Our target was a PadR family transcriptional regulator from Bacteria candidate phyla, possibly a single domain of it.

The target sequence: MHANDNQFTQLRKGLLEFAILSTLAGARQYVADIMNRLTDTPFETSEGTLYPLLSRLKREELVTYDWVESDVGPPRKYYRLTQIGEARLAQMDEYWHYLYTNIEQLGGNDAKDSTR

The starting nanobody, numbered sequentially along the chain: QVQLVESGGRLVQTGGSLRLSCAASGDTLSIYIVGWFRQAPGKEREFVAAIGILGDRTYYADSVAGRFTISRDNAKNTVALQMNSLKPEDTAIYYCAASDVRSDSLEWDYWGQGTQVTVSS

Backbone model:
Amino acid sequence: MHANDNQFTQLRKGLLEFAILSTLAGARQYVADIMNRLTDTPFETSEGTLYPLLSRLKREELVTYDWVESDVGPPRKYYRLTQIGEARLAQMDEYWHYLYTNIEQLGGNDAKDSTR
Amino acid sequence: QVQLVESGGRLVQTGGSLRLSCAASGDTLSIYIVGWFRQAPGKEREFVAAIGILGDRTYYADSVAGRFTISRDNAKNTVALQMNSLKPEDTAIYYCAASDVRSDSLEWDYWGQGTQVTVSS
């Protein structure tokens, strides 16, 4: 139970695209698979939010899909990263680690200085 | 503004090796993620590899993973792409590109002129 989840809402919103692209790294996914991988994480979202984001990501050529036949219903979209999407994910991953490293350095140095 | 110049492209035989270099001027590469892209005739430009600002994280397209190695030398202000086990499908113009990791746009803003790699059968 994290009483501060609302305080981090803007951070989670800024990382949602990164989270979605990460679900597609190395694997194709149906929308349901993307949602399942986001469930029980801070990036859990609804279909109402996810479909417009996937549409935008496709328009930006970061993702694409193939129609795949289904035994139990109509064909479904099977999403994957494009080459442009792989490049974008590399940039996002590096940015994430850059932020993390800088914040950790600030916290560690402050803690050590206060004891000495 | 960083300016990028690629070098090292040439004709090689299938199975051969080649090393490309990207030299930067006007700014230090130590504040940029650097990548290699390629474009074959009649095809769209595609991602090949990237290396993070510290050099400890590297990224590869599936088509080149295990065959290509990206590295950086911040003291020389260069990035290299070592290409082994070359195939005819690797024939393309190879471009070096840079992105400021702090940029709001998350775009590859700076590009070199390209260097031609041709892999013969």

Every structure and binding effect here was computed, and none was measured.

We began with leucine 106 to tryptophan, in the binder's CDR3. The leucine lay against the target's Arg88 and Met92, and its backbone hydrogen-bonded to Arg88 and Gln91. What followed was a predicted gain in binding, so this became the parent sequence. Trp106 gave up the bond to Arg88, but spread across Arg88, Gln91, Met92 and Tyr95. Its broad ring probably covered more of this helical surface, outweighing small losses elsewhere.

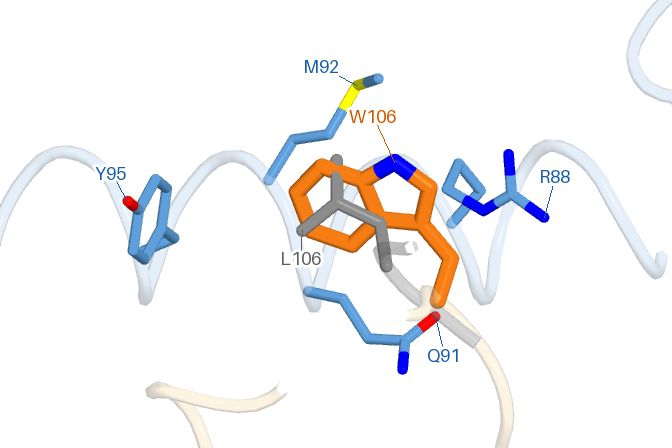
Leucine 106 to tryptophan, with the old side chain in gray, the new one in orange, and target Arg88, Gln91, Met92 and Tyr95 in blue. Dashes in these pictures mark polar contacts in a single prediction; some don't hold up in repeat predictions, and the text doesn't count them.

Next came isoleucine 33 to proline, in CDR1, where the isoleucine rested on the target's Gln91 and Glu94. Predicted recognition was far poorer than for the parent sequence, and no reliable complex emerged. Proline may have both removed packing and distorted the backbone.

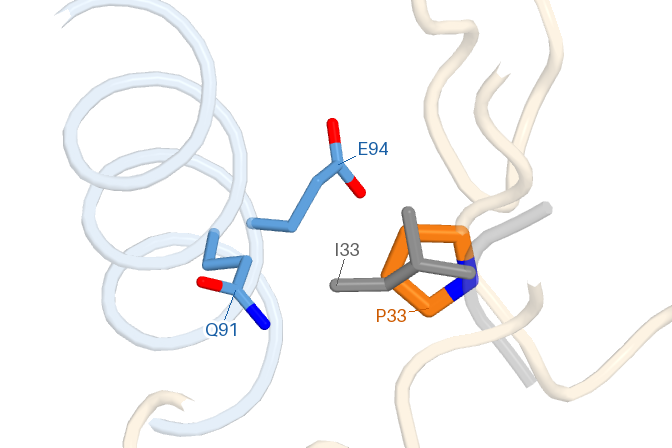
Isoleucine 33 to proline, with target Gln91 and Glu94.

In CDR2, we tried tyrosine 59 to alanine. The tyrosine packed against the target's Ala90 and Asp93 and hydrogen-bonded to Asp93 and Glu94. The change was predicted to be strongly unfavorable, leaving the binder's placement uncertain. A methyl group presumably replaced neither the ring nor the hydroxyl.

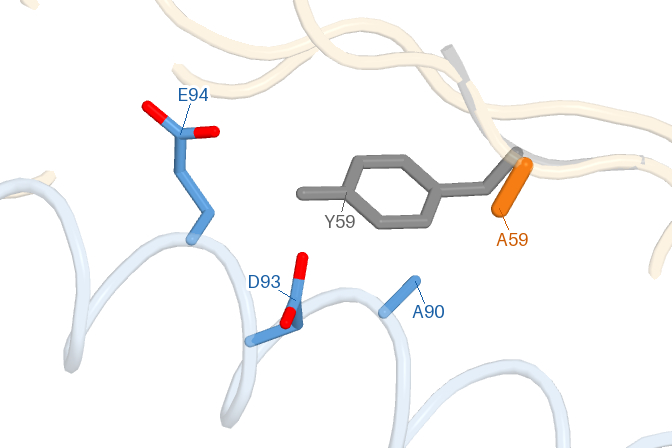
Tyrosine 59 to alanine, laid onto the earlier design's pose, with target Ala90, Asp93 and Glu94.

Tyrosine 59 to methionine put a flexible, nonpolar chain at those same contacts. Modelled binding fell sharply, again without a dependable structure. Hydrophobic bulk alone was apparently insufficient.

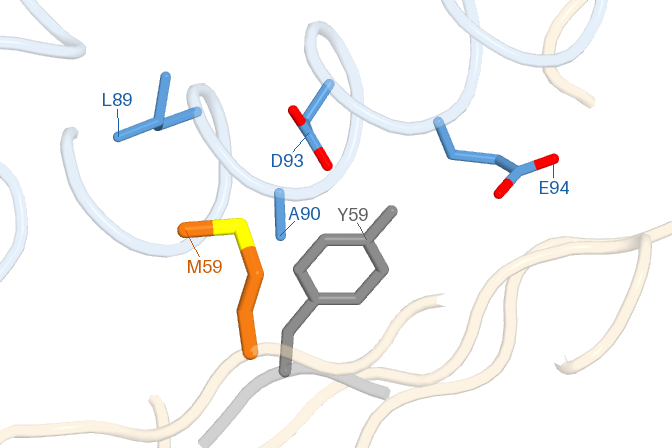
Tyrosine 59 to methionine, with target Leu89, Ala90, Asp93 and Glu94.

We then changed glycine 52 to lysine, at a CDR2 position that only grazed the target's Glu94. The prediction was a severe impairment, with no settled binding geometry. Despite the acid nearby, there may have been no room for a side chain.

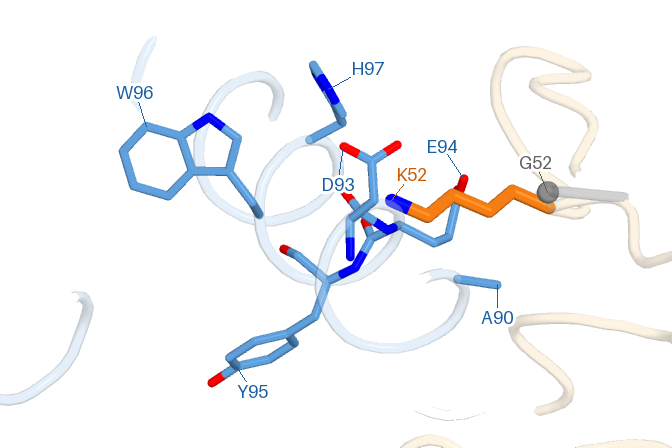
Glycine 52 to lysine, laid onto the earlier design's pose, with the target stretch around Asp93, Glu94 and His97.

Another candidate combined isoleucine 53 to tryptophan, in CDR2, with serine 99 to alanine, in CDR3. The isoleucine touched the target's Tyr98 and bonded through its backbone to Glu94, while the serine hydrogen-bonded to Gln91. Predicted recognition improved, and both changes entered the parent sequence. Trp53 kept the isoleucine's contacts, Ala99 only brushed Gln91, and the binder's Asp104 now met the target's Tyr95. A larger ring against Tyr98 might have helped, but this candidate could not separate the two effects.

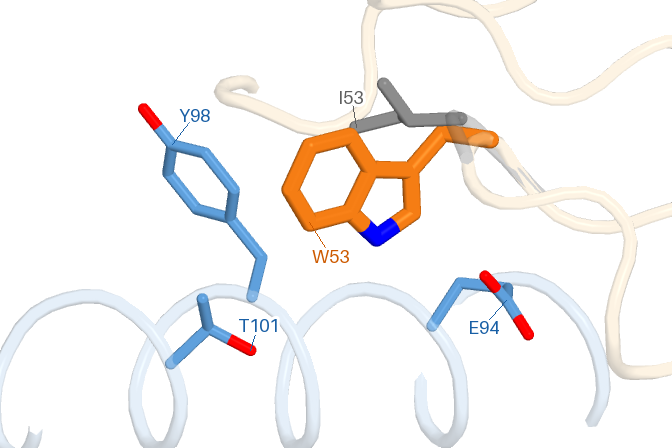
Isoleucine 53 to tryptophan, with target Glu94, Tyr98 and Thr101.

From there we tried tryptophan 53 to leucine, replacing the ring that lay on the target's Tyr98. This was unfavorable for predicted binding, so the tryptophan stayed. Leucine still reached Glu94 and Tyr98, but the binder's Tyr59 and Val101 stopped packing on Glu94, and Asp104 left Tyr95. The larger residue may have helped seat its neighbors.

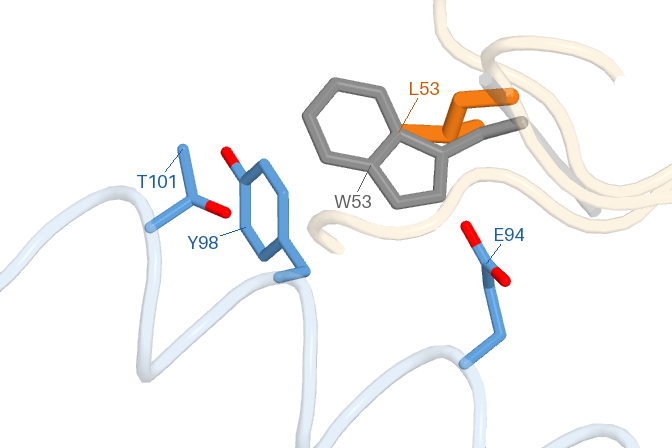
Tryptophan 53 to leucine, with target Glu94, Tyr98 and Thr101.

We next paired tyrosine 59 to lysine with glutamate 107 to aspartate. The tyrosine engaged the target's Ala90, Asp93 and Glu94, and the CDR3 glutamate made a backbone hydrogen bond to Gln91. Computed binding was greatly reduced. Asp107 kept that bond, whereas Lys59 retained only Ala90. Losing the tyrosine's hold on the acids was a plausible cause, though the aspartate could have contributed.

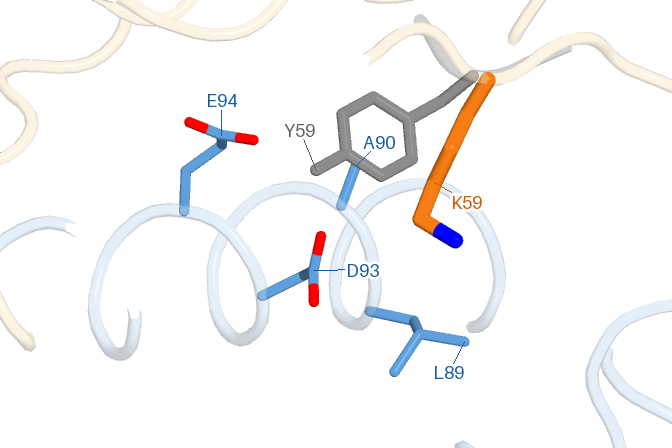
Tyrosine 59 to lysine, with target Leu89, Ala90, Asp93 and Glu94.

Glycine 52 to histidine returned us to the glancing contact with the target's Glu94. A large predicted loss followed, and the complex could not be modelled with confidence. As with lysine, crowding seemed likely, or perhaps the loop needed glycine's backbone freedom.

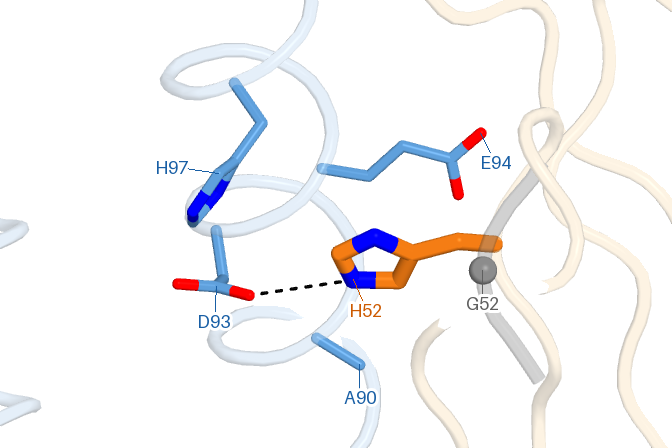
Glycine 52 to histidine, with target Ala90, Asp93, Glu94 and His97.

Then came tyrosine 59 to asparagine together with tryptophan 108 to alanine. The tyrosine spanned the target's Ala90, Asp93 and Glu94, while the CDR3 tryptophan packed against Gln91 and hydrogen-bonded to it. Predicted recognition was much poorer, with no trustworthy arrangement. Both aromatic contacts had gone at once, so neither change could take the blame alone.

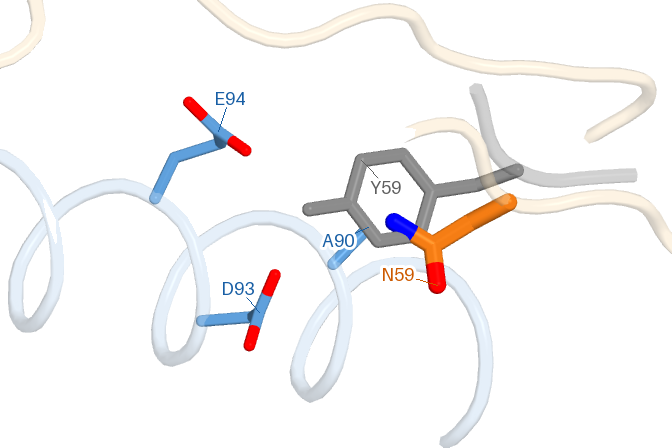
Tyrosine 59 to asparagine, with target Ala90, Asp93 and Glu94.

Serine 103 to glycine altered a CDR3 residue that just skimmed the target's Tyr95. It was roughly neutral for predicted binding and was not kept. Glycine skimmed Tyr95 too, and the binder's Asp104 lost its contact there, suggesting that this edge contributed little.

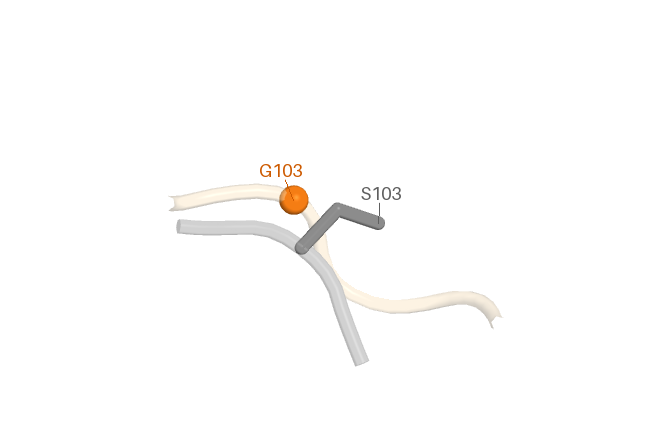
Serine 103 to glycine, with no target residue near enough to draw.

In CDR1, we changed leucine 29 to alanine, at a position with no persistent target contact. Modelled binding improved, and this became the parent sequence. Ala29 made no lasting contact either, but the binder's Tyr32 now lay against the target's Gln91, Glu94 and Tyr95. Meanwhile, Trp53 let go of Glu94 and Tyr98. The effect seemed indirect, with the smaller residue perhaps allowing CDR1 to settle differently.

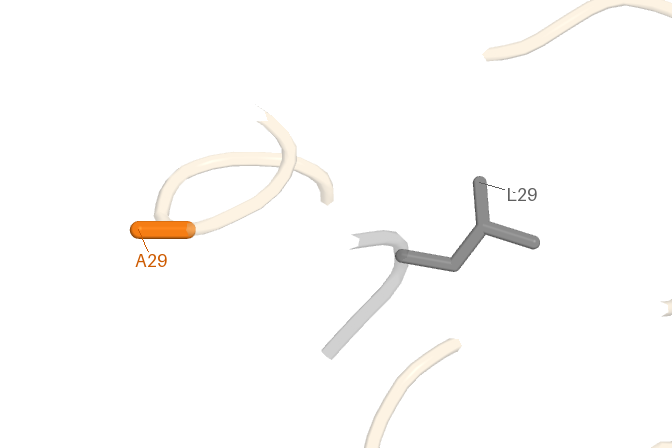
Leucine 29 to alanine, with the old binder laid onto the new pose and no target residue near enough to draw.

Tyrosine 59 to glutamate replaced the ring and hydroxyl facing the target's Ala90, Asp93 and Glu94. The predicted result was a major impairment, without a credible docking arrangement. Besides losing those contacts, the binder probably suffered repulsion from the target's acids.

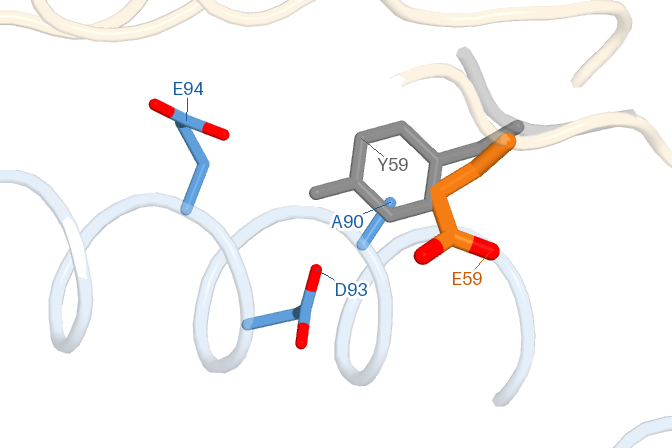
Tyrosine 59 to glutamate, with target Ala90, Asp93 and Glu94.

We then combined tyrosine 32 to lysine with valine 101 to isoleucine. The tyrosine covered the target's Gln91, Glu94 and Tyr95, and the CDR3 valine touched Tyr95 and Tyr98. Predicted recognition about equalled that of the parent sequence, which we retained. Lys32 hydrogen-bonded to Gln91 and lay along Glu94 and Tyr95, while Ile101 kept the valine's partners. Similar coverage could explain the tie, although opposing effects might have cancelled.

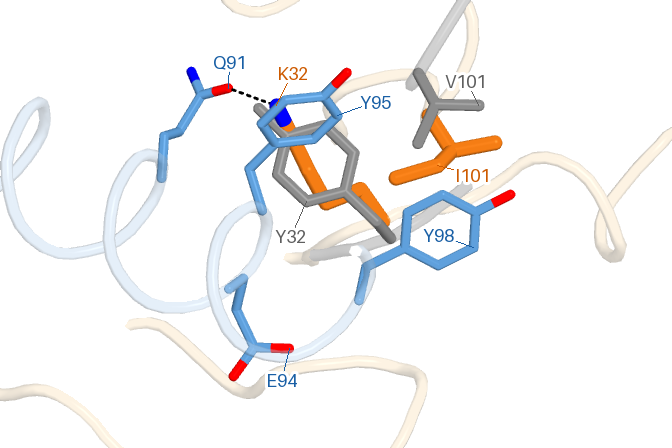
Tyrosine 32 to lysine and valine 101 to isoleucine, with target Gln91, Glu94, Tyr95 and Tyr98.

Tyrosine 59 to lysine, now on its own, brought a positive charge to where the hydroxyl met the target's Asp93 and Glu94. It was unfavorable for predicted binding. Lys59 packed on Ala90 and Asp93 and formed a salt bridge with Asp93, but lost Glu94. That charge pair apparently did not make up for the tyrosine's wider reach.

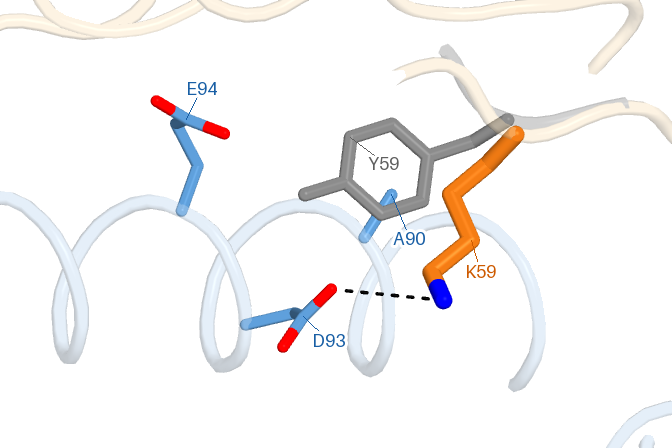
Tyrosine 59 to lysine, with target Ala90, Asp93 and Glu94.

Tyrosine 59 to phenylalanine removed only the hydroxyl that bonded to those target acids. Computed binding was reduced. The ring stayed against Ala90 and Asp93, but the hydrogen bonds and the Glu94 contact disappeared. This was our clearest sign that the hydroxyl itself mattered.

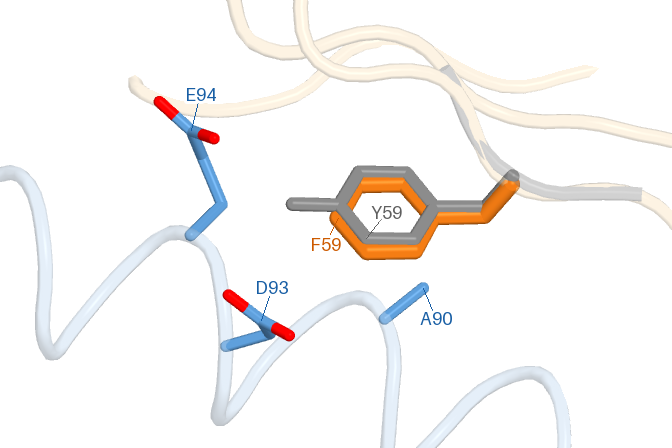
Tyrosine 59 to phenylalanine, with target Ala90, Asp93 and Glu94.

With tyrosine 59 to arginine, a flat, charged group took over the site beside the target's Ala90, Asp93 and Glu94. What followed was a predicted weakening. Arg59 touched Leu89 and Ala90 and formed a salt bridge with Asp93, but missed Glu94. Like lysine, it seemed only a partial substitute.

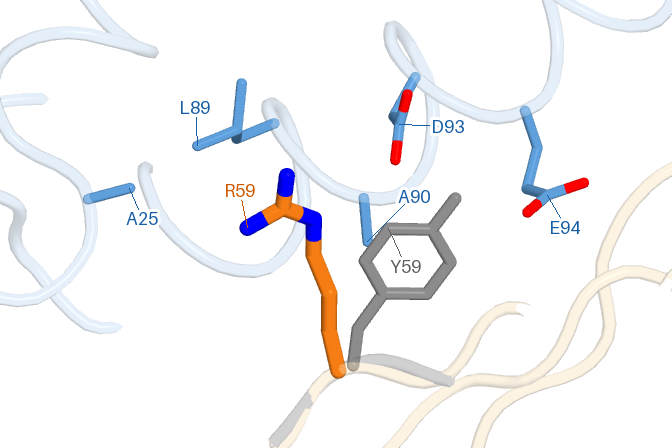
Tyrosine 59 to arginine, with target Ala25, Leu89, Ala90, Asp93 and Glu94.

Another candidate joined isoleucine 33 to asparagine with tyrosine 59 to leucine. The isoleucine packed on the target's Ala90, Gln91 and Glu94, and the tyrosine on Ala90, Asp93 and Glu94. Predicted recognition was far below that of the parent sequence. Asn33 hydrogen-bonded to Gln91 and the backbone of Ala90, while Leu59 touched Ala90 and Asp93 without hydrogen bonds. The new polar contacts seemingly failed to compensate, though each change's share remained unclear.

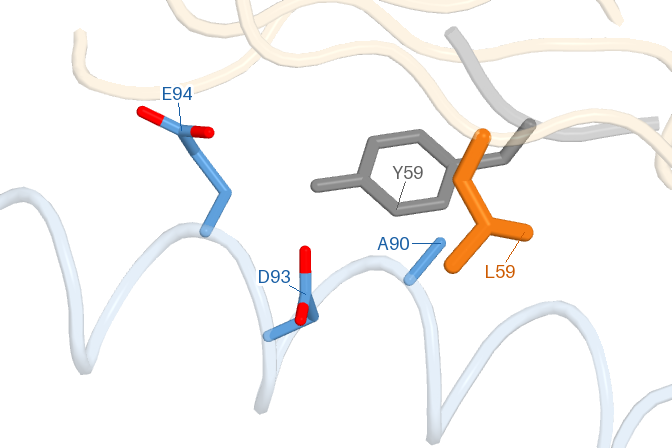
Tyrosine 59 to leucine, with target Ala90, Asp93 and Glu94.

Glutamate 107 to arginine reversed the charge of a residue that by now scarcely reached the target's Gln91. It was essentially neutral for predicted binding and was not adopted. Arginine stayed just as peripheral, which probably explained the indifference.

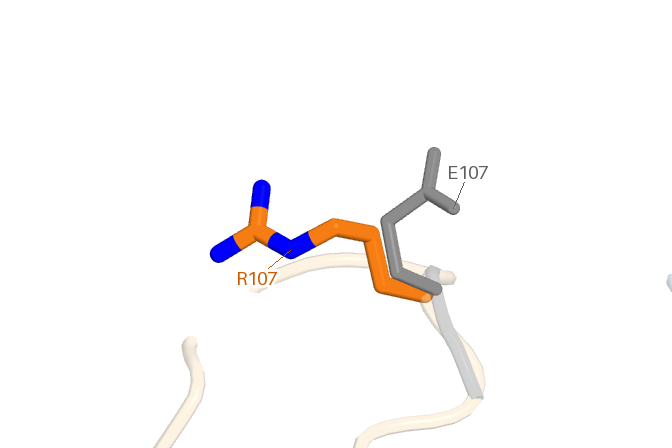
Glutamate 107 to arginine, with no target residue near enough to draw.

The best design overall therefore carried leucine 29 to alanine, isoleucine 53 to tryptophan, serine 99 to alanine and leucine 106 to tryptophan. It was predicted to bind far better than the starting nanobody, through a confidently modelled interface.

Its sequence: QVQLVESGGRLVQTGGSLRLSCAASGDTASIYIVGWFRQAPGKEREFVAAIGWLGDRTYYADSVAGRFTISRDNAKNTVALQMNSLKPEDTAIYYCAAADVRSDSWEWDYWGQGTQVTVSS

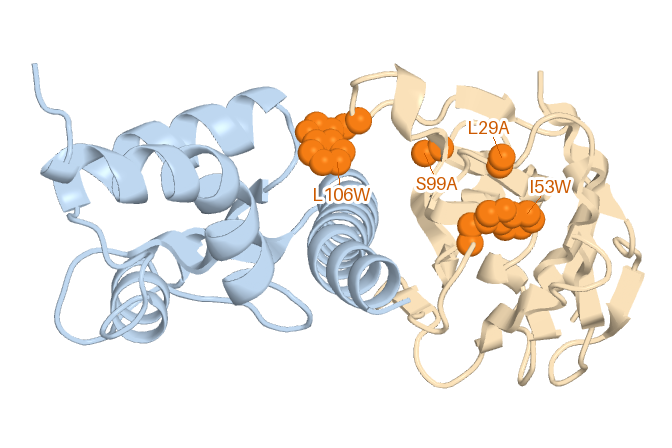
The final complex, with the target in pale blue, the binder in pale orange and the side chains that differ from the start as orange spheres.

So what did this target want? The predictions favored broad coverage of its helical face from Gln83 to Tyr98. The binder's Tyr59 supplied both a ring against Ala90 and a hydroxyl for Asp93 and Glu94, and no replacement tried matched it. At 106, a large aromatic was preferred, spanning Arg88, Gln91, Met92 and Tyr95. The binder's Tyr32, Ile33 and Trp108 gathered around Gln91, Val101 offered a hydrophobic contact to Tyr95 and Tyr98, and Arg57 engaged Glu94 and His97. Framework residues Phe37, Glu46 and Phe47 covered the Gln83 to Ala87 end.

The predictions also favored alanine over leucine at binder position 29, and tryptophan over leucine at 53, although Trp53 had no steady contact in the final model. Peripheral positions 103 and 107 tolerated the single changes tried. The things to avoid were bulky side chains at 52, proline at 33, and giving up Tyr59, even for a salt bridge.